The binder covered a largely helical patch on a VOC family protein from Alphaproteobacteria, together with adjoining strand and loop residues. All structures and binding changes described here were computed from modelled interfaces, not measured.

Target sequence: MGEGTHVAFRVENRAMVHAFHAAGLRAGGKDNGAPGLRPRYGASYYAAFILDPDGINVEAVCYAMEEPSASVDGDAP

Starting antibody Fv, heavy and light variable domains: VH: QVQLVQSGAEVKKPGASVKVSCKAFGYTFTDAYLHWVRQAPGQGLEWVGWIVPLAGYPKYAQKFQGRVTMTRDTSISTAYMELSRLRSDDTAVYYCARYDVDNYGYRLGVWGQGTMVTVSS VL: DIQMTQSPSSVSASVGDRVTIACRASQDIYKELNWYQQRPGKAPQLLIYAASYLHSGVPSRFSGSGSGTDFTLTINSLQPEDFATYYCQQDLDDPKTFGGGTKLEIK

A model of the two together, with the target as the first chain:
């Protein structure tokens, strides 16, 4: 396997980026960049990175789509 | 009702260790990261680190690296923070908080009631 | 680490006043800024996230604004229950860092 190999997946939303990161850690990967905004790659570029046991840098990324709605009612819990 | 319930107050001597628990109610424990934040008396808030309960994988603030251990037991929906080699400036209230996520932002949306840890000779 | 500076450290105000609290980041944090309220003897509670979104159940007299390095929490028509300490917190990078707090006192 190639060291320095980078594989990226586009996911639908920021919660899925967090789910990817948690699942990767559970599967024996190491944190290589916690879920967060990466503005250098784009204003809405939100990503997490896992170093898998073979040394592959695996990334999940999402982009904010349009402007958010004006208000958020009934927000959790 | 989403809730985090922490263990009771502790009094320790310098050099000892303390383990604080944080039990989650009202949500799937493994769906959210948990953060630990402390507050010394009369002081502001200081981030200690986070744990990913699904994986049992922690990240610590550099200041605490080597002295803090964060663990969890998913069978009882409980996270733990253990701080070793205690000194008087570790006296603080220790909070656990659930990290909430949506497409607009990230925040510590649910806080435990806090656990007072007093370190005195 | 991203340093967060709050001002003022304390403010005295009367019920009905408009109060403004400032928070400055040592670098661009975009809109990744949260505000928390802490009443004496209680845990912090979320007020505002992503600079301007009100957390569920927070009264509309609270508002947040700003982006980049300069942020503001505003309380319109101050109420007796608003006397507390307020903290900003950046959520762009680990370590998560908080402002030093602003204590709001009754005049």
């Amino acid at each position: 396997m190639g060291e320095g190999t980078h594989v990226a997946f586009r996911v639908e939303n920021r919660a899925m980026v967090h789910a990817f990161h948690a699942a990767g850690l559970r599967a024996g990967g190491k944190d290589n960049g916690a879920p967060g905004l990466r503005p250098r790659y784009g204003a809405s570029y939100y990503a997490a990175f896992i170093l898998d046991p073979d040394g592959i840098n695996v990334e999940a990324v999402c982009y904010a789509m349009e402007e958010p709605s004006a208000s958020v009612d009934g927000d959790a819990p | 009702q989403v809730q985090l319930v922490q263990s009771g107050a502790e009094v320790k001597k310098p050099g000892a260790s303390v383990k604080v628990s944080c039990k989650a109610f009202g949500y799937t424990f493994t769906d959210a990261y948990l953060h630990w934040v402390r507050q010394a008396p009369g002081q502001g808030l200081e981030w200690v680190g986070w744990i990913v309960p699904l994986a049992g994988y922690p990240k610590y603030a550099q200041k605490f690296q080597g002295r803090v251990t964060m663990t969890r037991d998913t069978s009882i929906s409980t996270a733990y923070m253990e701080l070793s080699r205690l000194r008087s400036d570790d006296t603080a209230v220790y909070y656990c908080a659930r990290y909430d996520v949506d497409n607009y932002g990230y925040r510590l949306g649910v806080w435990g009631q806090g656990t007072m840890v007093t370190v005195s000779s | 680490d991203i340093q967060m500076t709050q001002s003022p450290s304390s403010v005295s105000a009367s019920v009905g006043d408009r109060v403004t609290i400032a928070c400055r980041a040592s670098q661009d944090i975009y809109k990744e800024l949260n505000w928390y309220q802490q009443r004496p003897g209680k845990a912090p509670q979320l007020l505002i996230y992503a600079a301007s979104y009100l957390h569920s159940g927070v009264p509309s007299r609270f508002s947040g604004s700003g982006s980049g390095t300069d942020f503001t929490l505003t309380i319109n028509s101050l109420q007796p229950e608003d006397f507390a300490t307020y903290y900003c917190q950046q959520d762009l990078d680990d370590p998560k860092t908080f402002g030093g707090g602003t204590k709001l006192e009754i005049k």

Residues were numbered sequentially along each chain. At the start, heavy Y33 hydrogen-bonded to target H21 and the backbone of target H18. Heavy V52, L54, A55 and Y57 covered the stretch from target A22 to D31, while the third heavy loop lay over target R14, H18 and Y46. Light Y30, E32 and L92 met the patch around target L37 and P39. This antibody was the first baseline, meaning the best design so far, from which each variant was made.

## Design 1

The heavy A55D and heavy Y106T mutations weakened the predicted interaction with the target. Heavy D55 still lay against target L25 and R26, but heavy T106 lost the tyrosine's hydrogen bond to target R14 and only grazed target H18 and Y46. Heavy V52 also left target L25, and heavy Y57 lost its bond to the target D31 backbone. This loosening of the second heavy loop may have contributed.

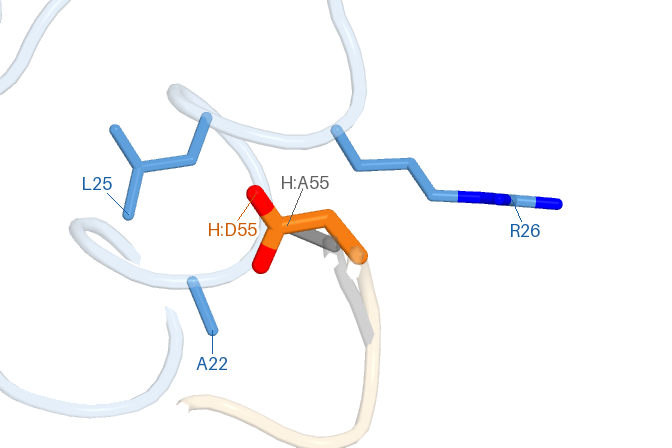
Heavy A55D beside target A22, L25 and R26, with the old side chain gray, the new one orange and target residues blue. Here and below, any dashes link polar atoms that lie close in one sampled model; some don't hold up in repeat predictions, and the text doesn't count them.

## Design 2

Combining heavy Y33R with heavy Y57I greatly reduced predicted binding relative to the baseline. The variant could not be placed reliably, so its contacts were unknown. Both tyrosines had combined packing with hydrogen bonding, at target H21 and D31 respectively, which a flexible cation and a nonpolar branched residue would probably struggle to reproduce.

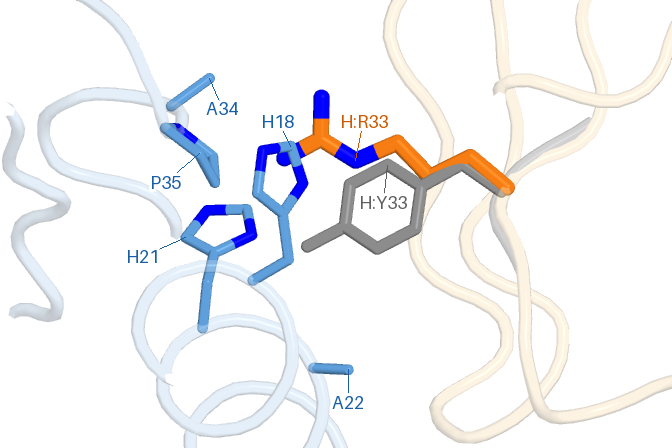
Heavy Y33R, overlaid on the baseline pose, with target H18, H21, A22, A34 and P35.

## Design 3

With heavy N103Y and light D94I, the antibody's modelled hold on the target was much weaker. Heavy N103 had hydrogen-bonded to the target R14 backbone, whereas light D94 had merely brushed target A34. A bulky ring may have fitted the asparagine's site poorly, but no dependable structure emerged to confirm this.

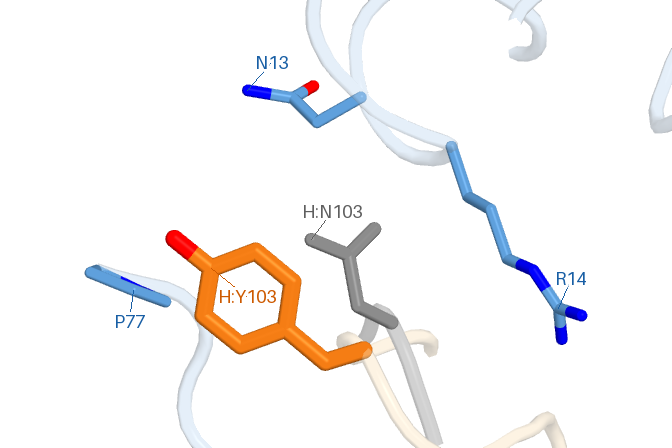
Heavy N103Y with target N13, R14 and P77.

## Design 4

Modelled with the target, the variant carrying heavy Y33I, Y99R and N103R appeared to be a far weaker binder. Its position was uncertain. The original residues had engaged target R14, H18 and H21. Isoleucine lacks tyrosine's hydroxyl, and the added arginines may have brought unfavorable positive charge toward target R14.

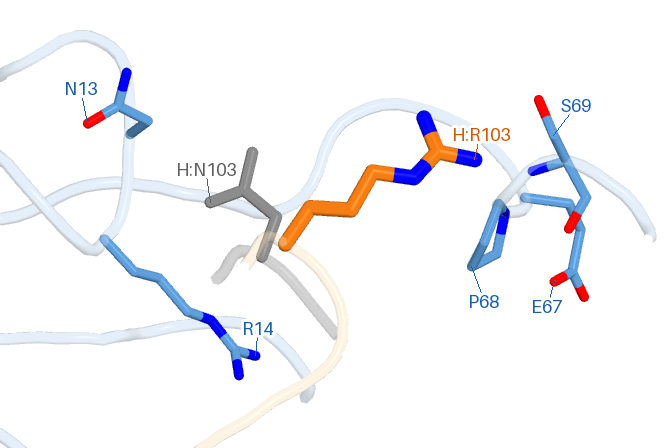
Heavy N103R, overlaid on the baseline pose, with target N13, R14, E67, P68 and S69.

## Design 5

Heavy Y33T and heavy V101S sharply weakened the computed interaction. No reliable complex was obtained. Threonine was probably too short to replace the tyrosine at target H18 and H21, and serine offered less nonpolar surface than the valine that had rested on target R14 and H18.

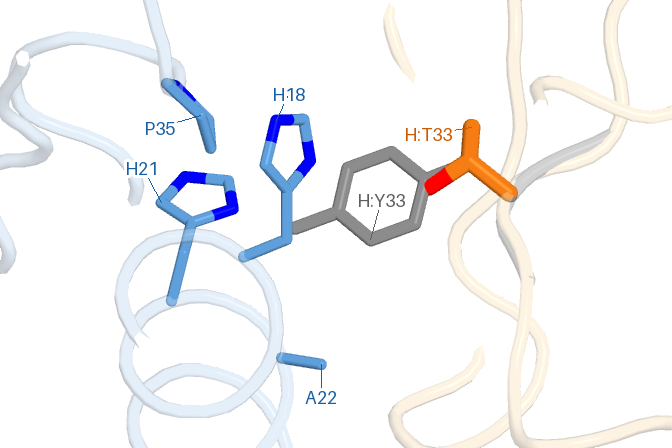
Heavy Y33T, superimposed on the baseline pose, near target H18, H21, A22 and P35.

## Design 6

The effect of heavy Y33D with heavy Y57N was a large drop in predicted binding. Small polar residues replaced the rings that had covered target H21, L25, K30 and D31. Polarity alone seemed a poor substitute, although the new arrangement was too uncertain to interpret.

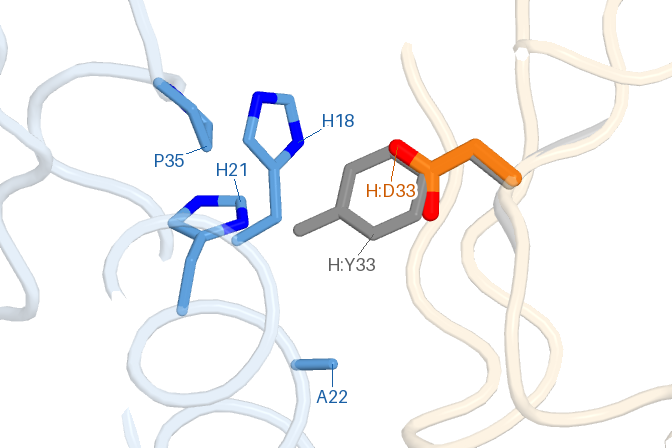
Heavy Y33D, superimposed on the baseline pose, near target H18, H21, A22 and P35.

## Design 7

In the variant with heavy L54R, heavy N103Y and light Y30E, the expected hold was far weaker. The replaced residues had contacted target A22 and R26, the target R14 backbone, and target P39, respectively. Repulsion between heavy R54 and target R26 was plausible, but with no trustworthy structure and simultaneous mutations, the cause remained open.

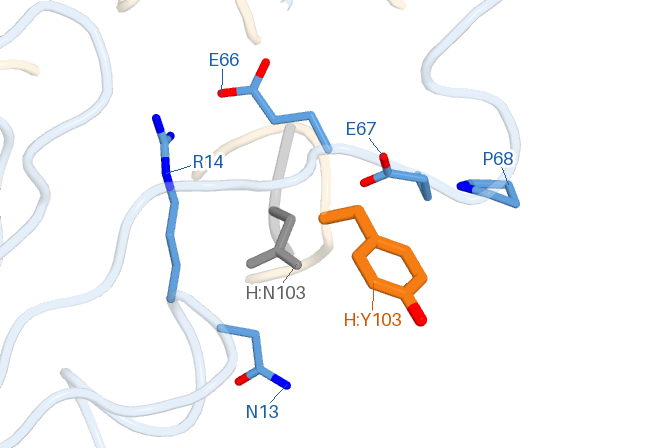
Heavy N103Y with target N13, R14, E66, E67 and P68.

## Design 8

The heavy Y57V and light S56H variant was modelled as a weaker binder. Heavy V57 still touched target L25 but no longer reached target K30 or D31, forfeiting the backbone hydrogen bond. Light H56 gave up only marginal contact with target D75 and A76, making the missing tyrosine the likelier cause.

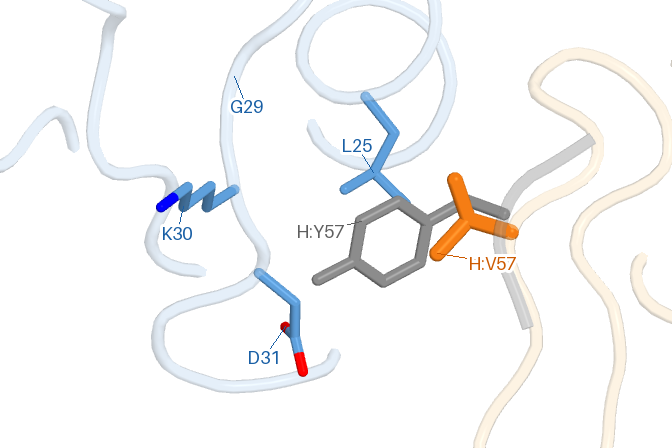
Heavy Y57V beside target L25, G29, K30 and D31.

## Design 9

Heavy A32H, heavy N103D and light L92F left the predicted interaction essentially unchanged. Heavy position 32 made no lasting target contact in either form. Heavy D103 lost the backbone hydrogen bond and only skimmed target N13 and R14, while light F92 kept target L37 and added target P39. Loss and gain may have cancelled, and the starting antibody remained the baseline.

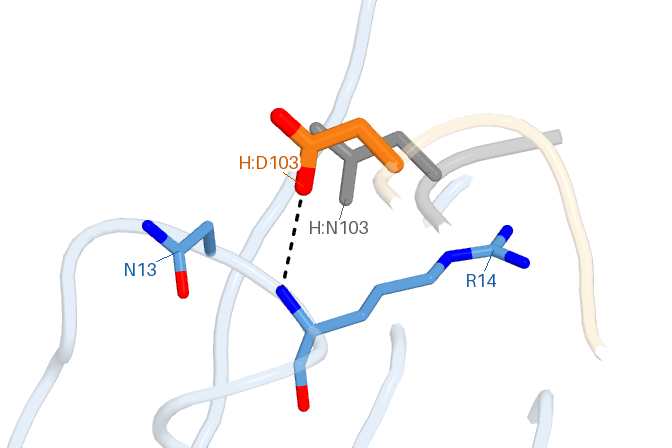
Heavy N103D beside target N13 and R14.

## Design 10

Pairing heavy N103D with heavy Y106L improved predicted binding. Here heavy D103 kept the bond to the target R14 backbone and also leaned on target N13, and its negative charge may have suited the nearby arginine. Heavy L106 gave up target R14 but settled against target H18 and Y46, rings that suit a nonpolar partner. Neither mutation was isolated, and both entered the baseline.

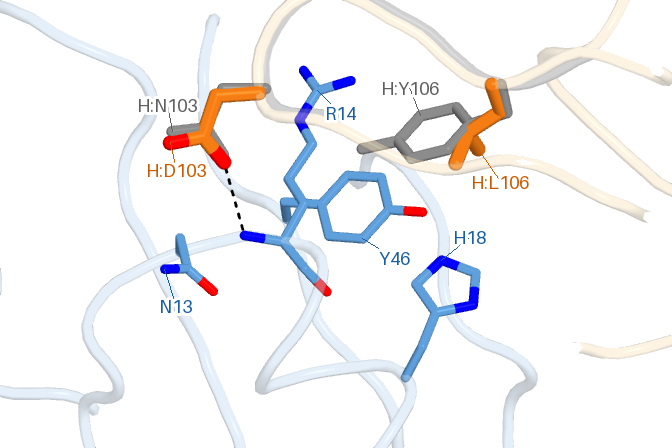
Heavy Y106L and N103D with target N13, R14, H18 and Y46.

## Design 11

With heavy L54G and light E32D, the computed hold was much weaker than in the new baseline. Glycine removed the leucine's packing on target A22 and left little on target R26. Light D32 retained the baseline's salt bridge to target R14 but lost target L37. The antibody shifted, and heavy V101 and D103 lost contacts around target N13 and R14, suggesting that the longer side chains had helped to seat it.

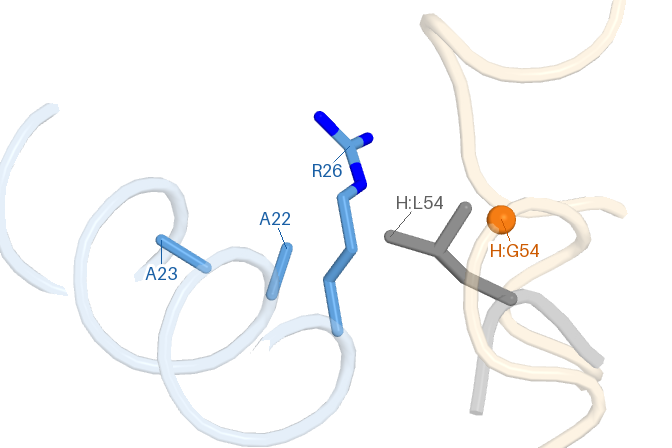
Heavy L54G beside target A22, A23 and R26.

## Design 12

In the modelled complex, the heavy W50Y and light E32L variant appeared to bind more weakly. Light L32 preserved contact with target L37 but could not form the salt bridge to target R14, a plausible cost. Heavy Y50 brushed target A34 but no longer target H21. The antibody moved, bringing light Y53 onto target P68 and breaking the bond from heavy Y57 to the target D31 backbone.

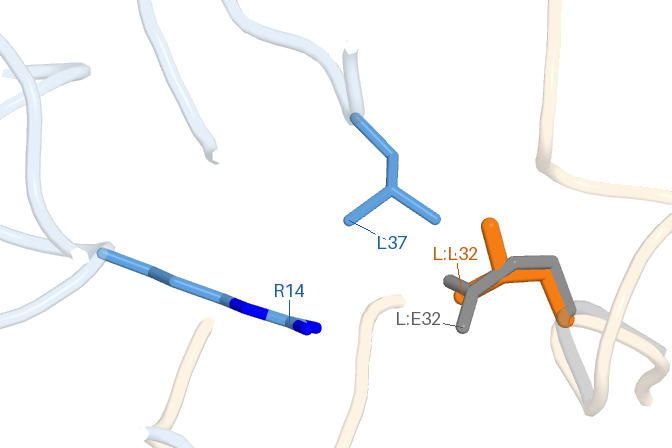
Light E32L with target R14 and L37, the baseline antibody overlaid on the new pose.

## Design 13

Heavy L54V and heavy Y104M weakened the predicted interaction. Heavy V54 touched target A22 and R26 as leucine had, and heavy M104 lost only a glancing contact with target R14. These small differences did not clearly explain the result.

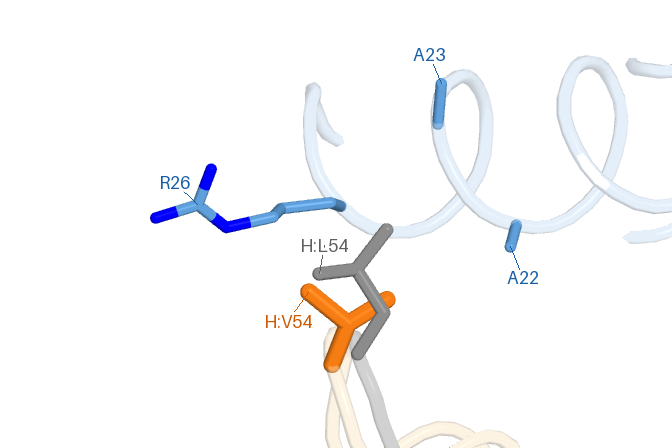
Heavy L54V beside target A22, A23 and R26.

## Design 14

Relative to the baseline, heavy L106I with heavy L108F increased computed binding. Heavy I106 touched target H18 and Y46 more lightly than leucine had, and heavy position 108 had no stable target contact before or after. However, heavy Y33 gained a hydrogen bond to the target A22 backbone, so the benefit may have come indirectly from repacking within the antibody. Both mutations were carried forward.

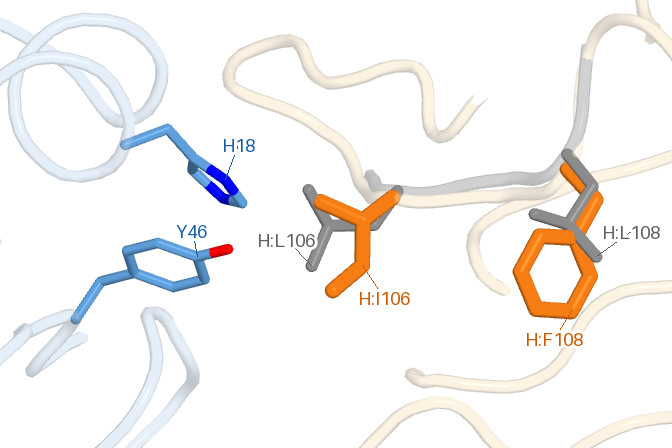
Heavy L106I and L108F with target H18 and Y46.

## Design 15

With heavy L54I and light Y30K, the predicted hold was weaker. Heavy I54 still met target A22 and R26, and light K30 still met target L37 and P39. The unchanged partners offered no explanation, although leucine's shape or tyrosine's flat ring may have fitted more closely.

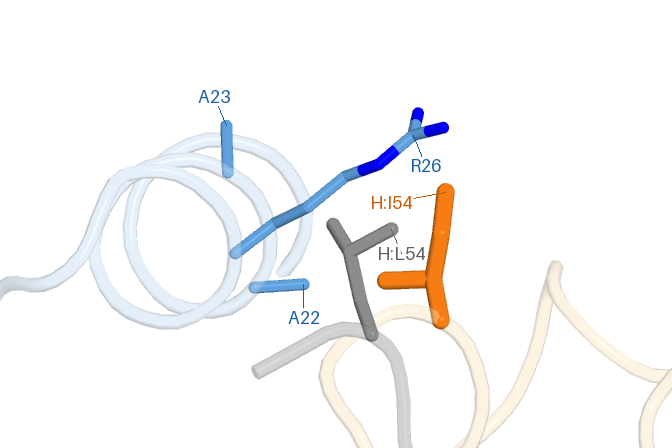
Heavy L54I beside target A22, A23 and R26.

## Design 16

The variant with heavy V101F, heavy I106T and light D94E was modelled as a stronger binder. Heavy F101 presented a larger surface to the valine's partners, target R14, A15 and H18, and heavy T106 sat more firmly on target Y46. Light E94 approached the like-charged target D31, which gained a salt bridge with heavy K59. The backbones of heavy D102 and D103 now bonded to target R14, replacing the earlier heavy D103 bond. Heavy Y99 left target H18, and light L92 left target L37. The gains apparently outweighed these costs, and all three mutations were retained.

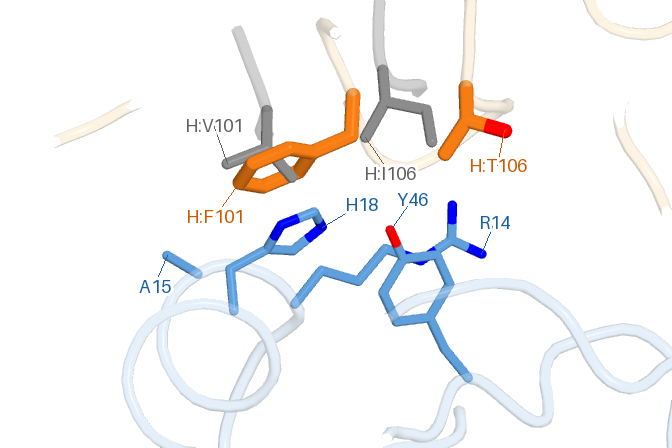
Heavy V101F and I106T with target R14, A15, H18 and Y46.

## What the predictions favored

Design 16 was the best overall, with far stronger predicted binding than the start. It carried heavy V101F, N103D, Y106T and L108F, plus light D94E.

Final sequence: VH: QVQLVQSGAEVKKPGASVKVSCKAFGYTFTDAYLHWVRQAPGQGLEWVGWIVPLAGYPKYAQKFQGRVTMTRDTSISTAYMELSRLRSDDTAVYYCARYDFDDYGTRFGVWGQGTMVTVSS VL: DIQMTQSPSSVSASVGDRVTIACRASQDIYKELNWYQQRPGKAPQLLIYAASYLHSGVPSRFSGSGSGTDFTLTINSLQPEDFATYYCQQDLDEPKTFGGGTKLEIK

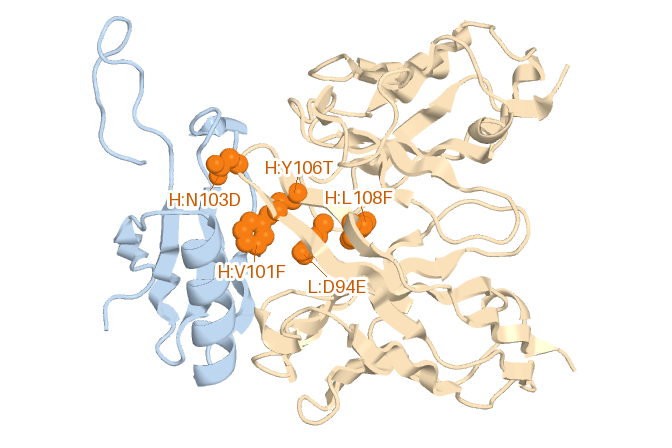
The whole final complex, with the target pale blue, the antibody pale orange and side chains that differ from the start as orange spheres.

The predictions favored tyrosines that both packed and hydrogen-bonded: heavy Y33 at target H18, H21 and A22, and heavy Y57 at target L25, K30 and D31. Nonpolar heavy V52, L54 and A55 covered the helix at target A22, L25 and R26, while heavy K59 complemented target D31. On the light chain, Y30 and E32 were favored beside target P39 and L37.

Predicted gains all involved the third heavy loop. The preferred combination had phenylalanine at heavy 101 and 108, aspartate at heavy 103, and a compact residue at heavy 106 against target Y46. Context appeared to matter, since heavy T106 occurred in both a weaker and a stronger modelled binder.

The predictions argued against replacing heavy Y33, L54 or Y57, placing tyrosine or arginine at heavy 103, and shortening or neutralizing light E32. Because mutations always came in groups, these individual preferences remained inferences.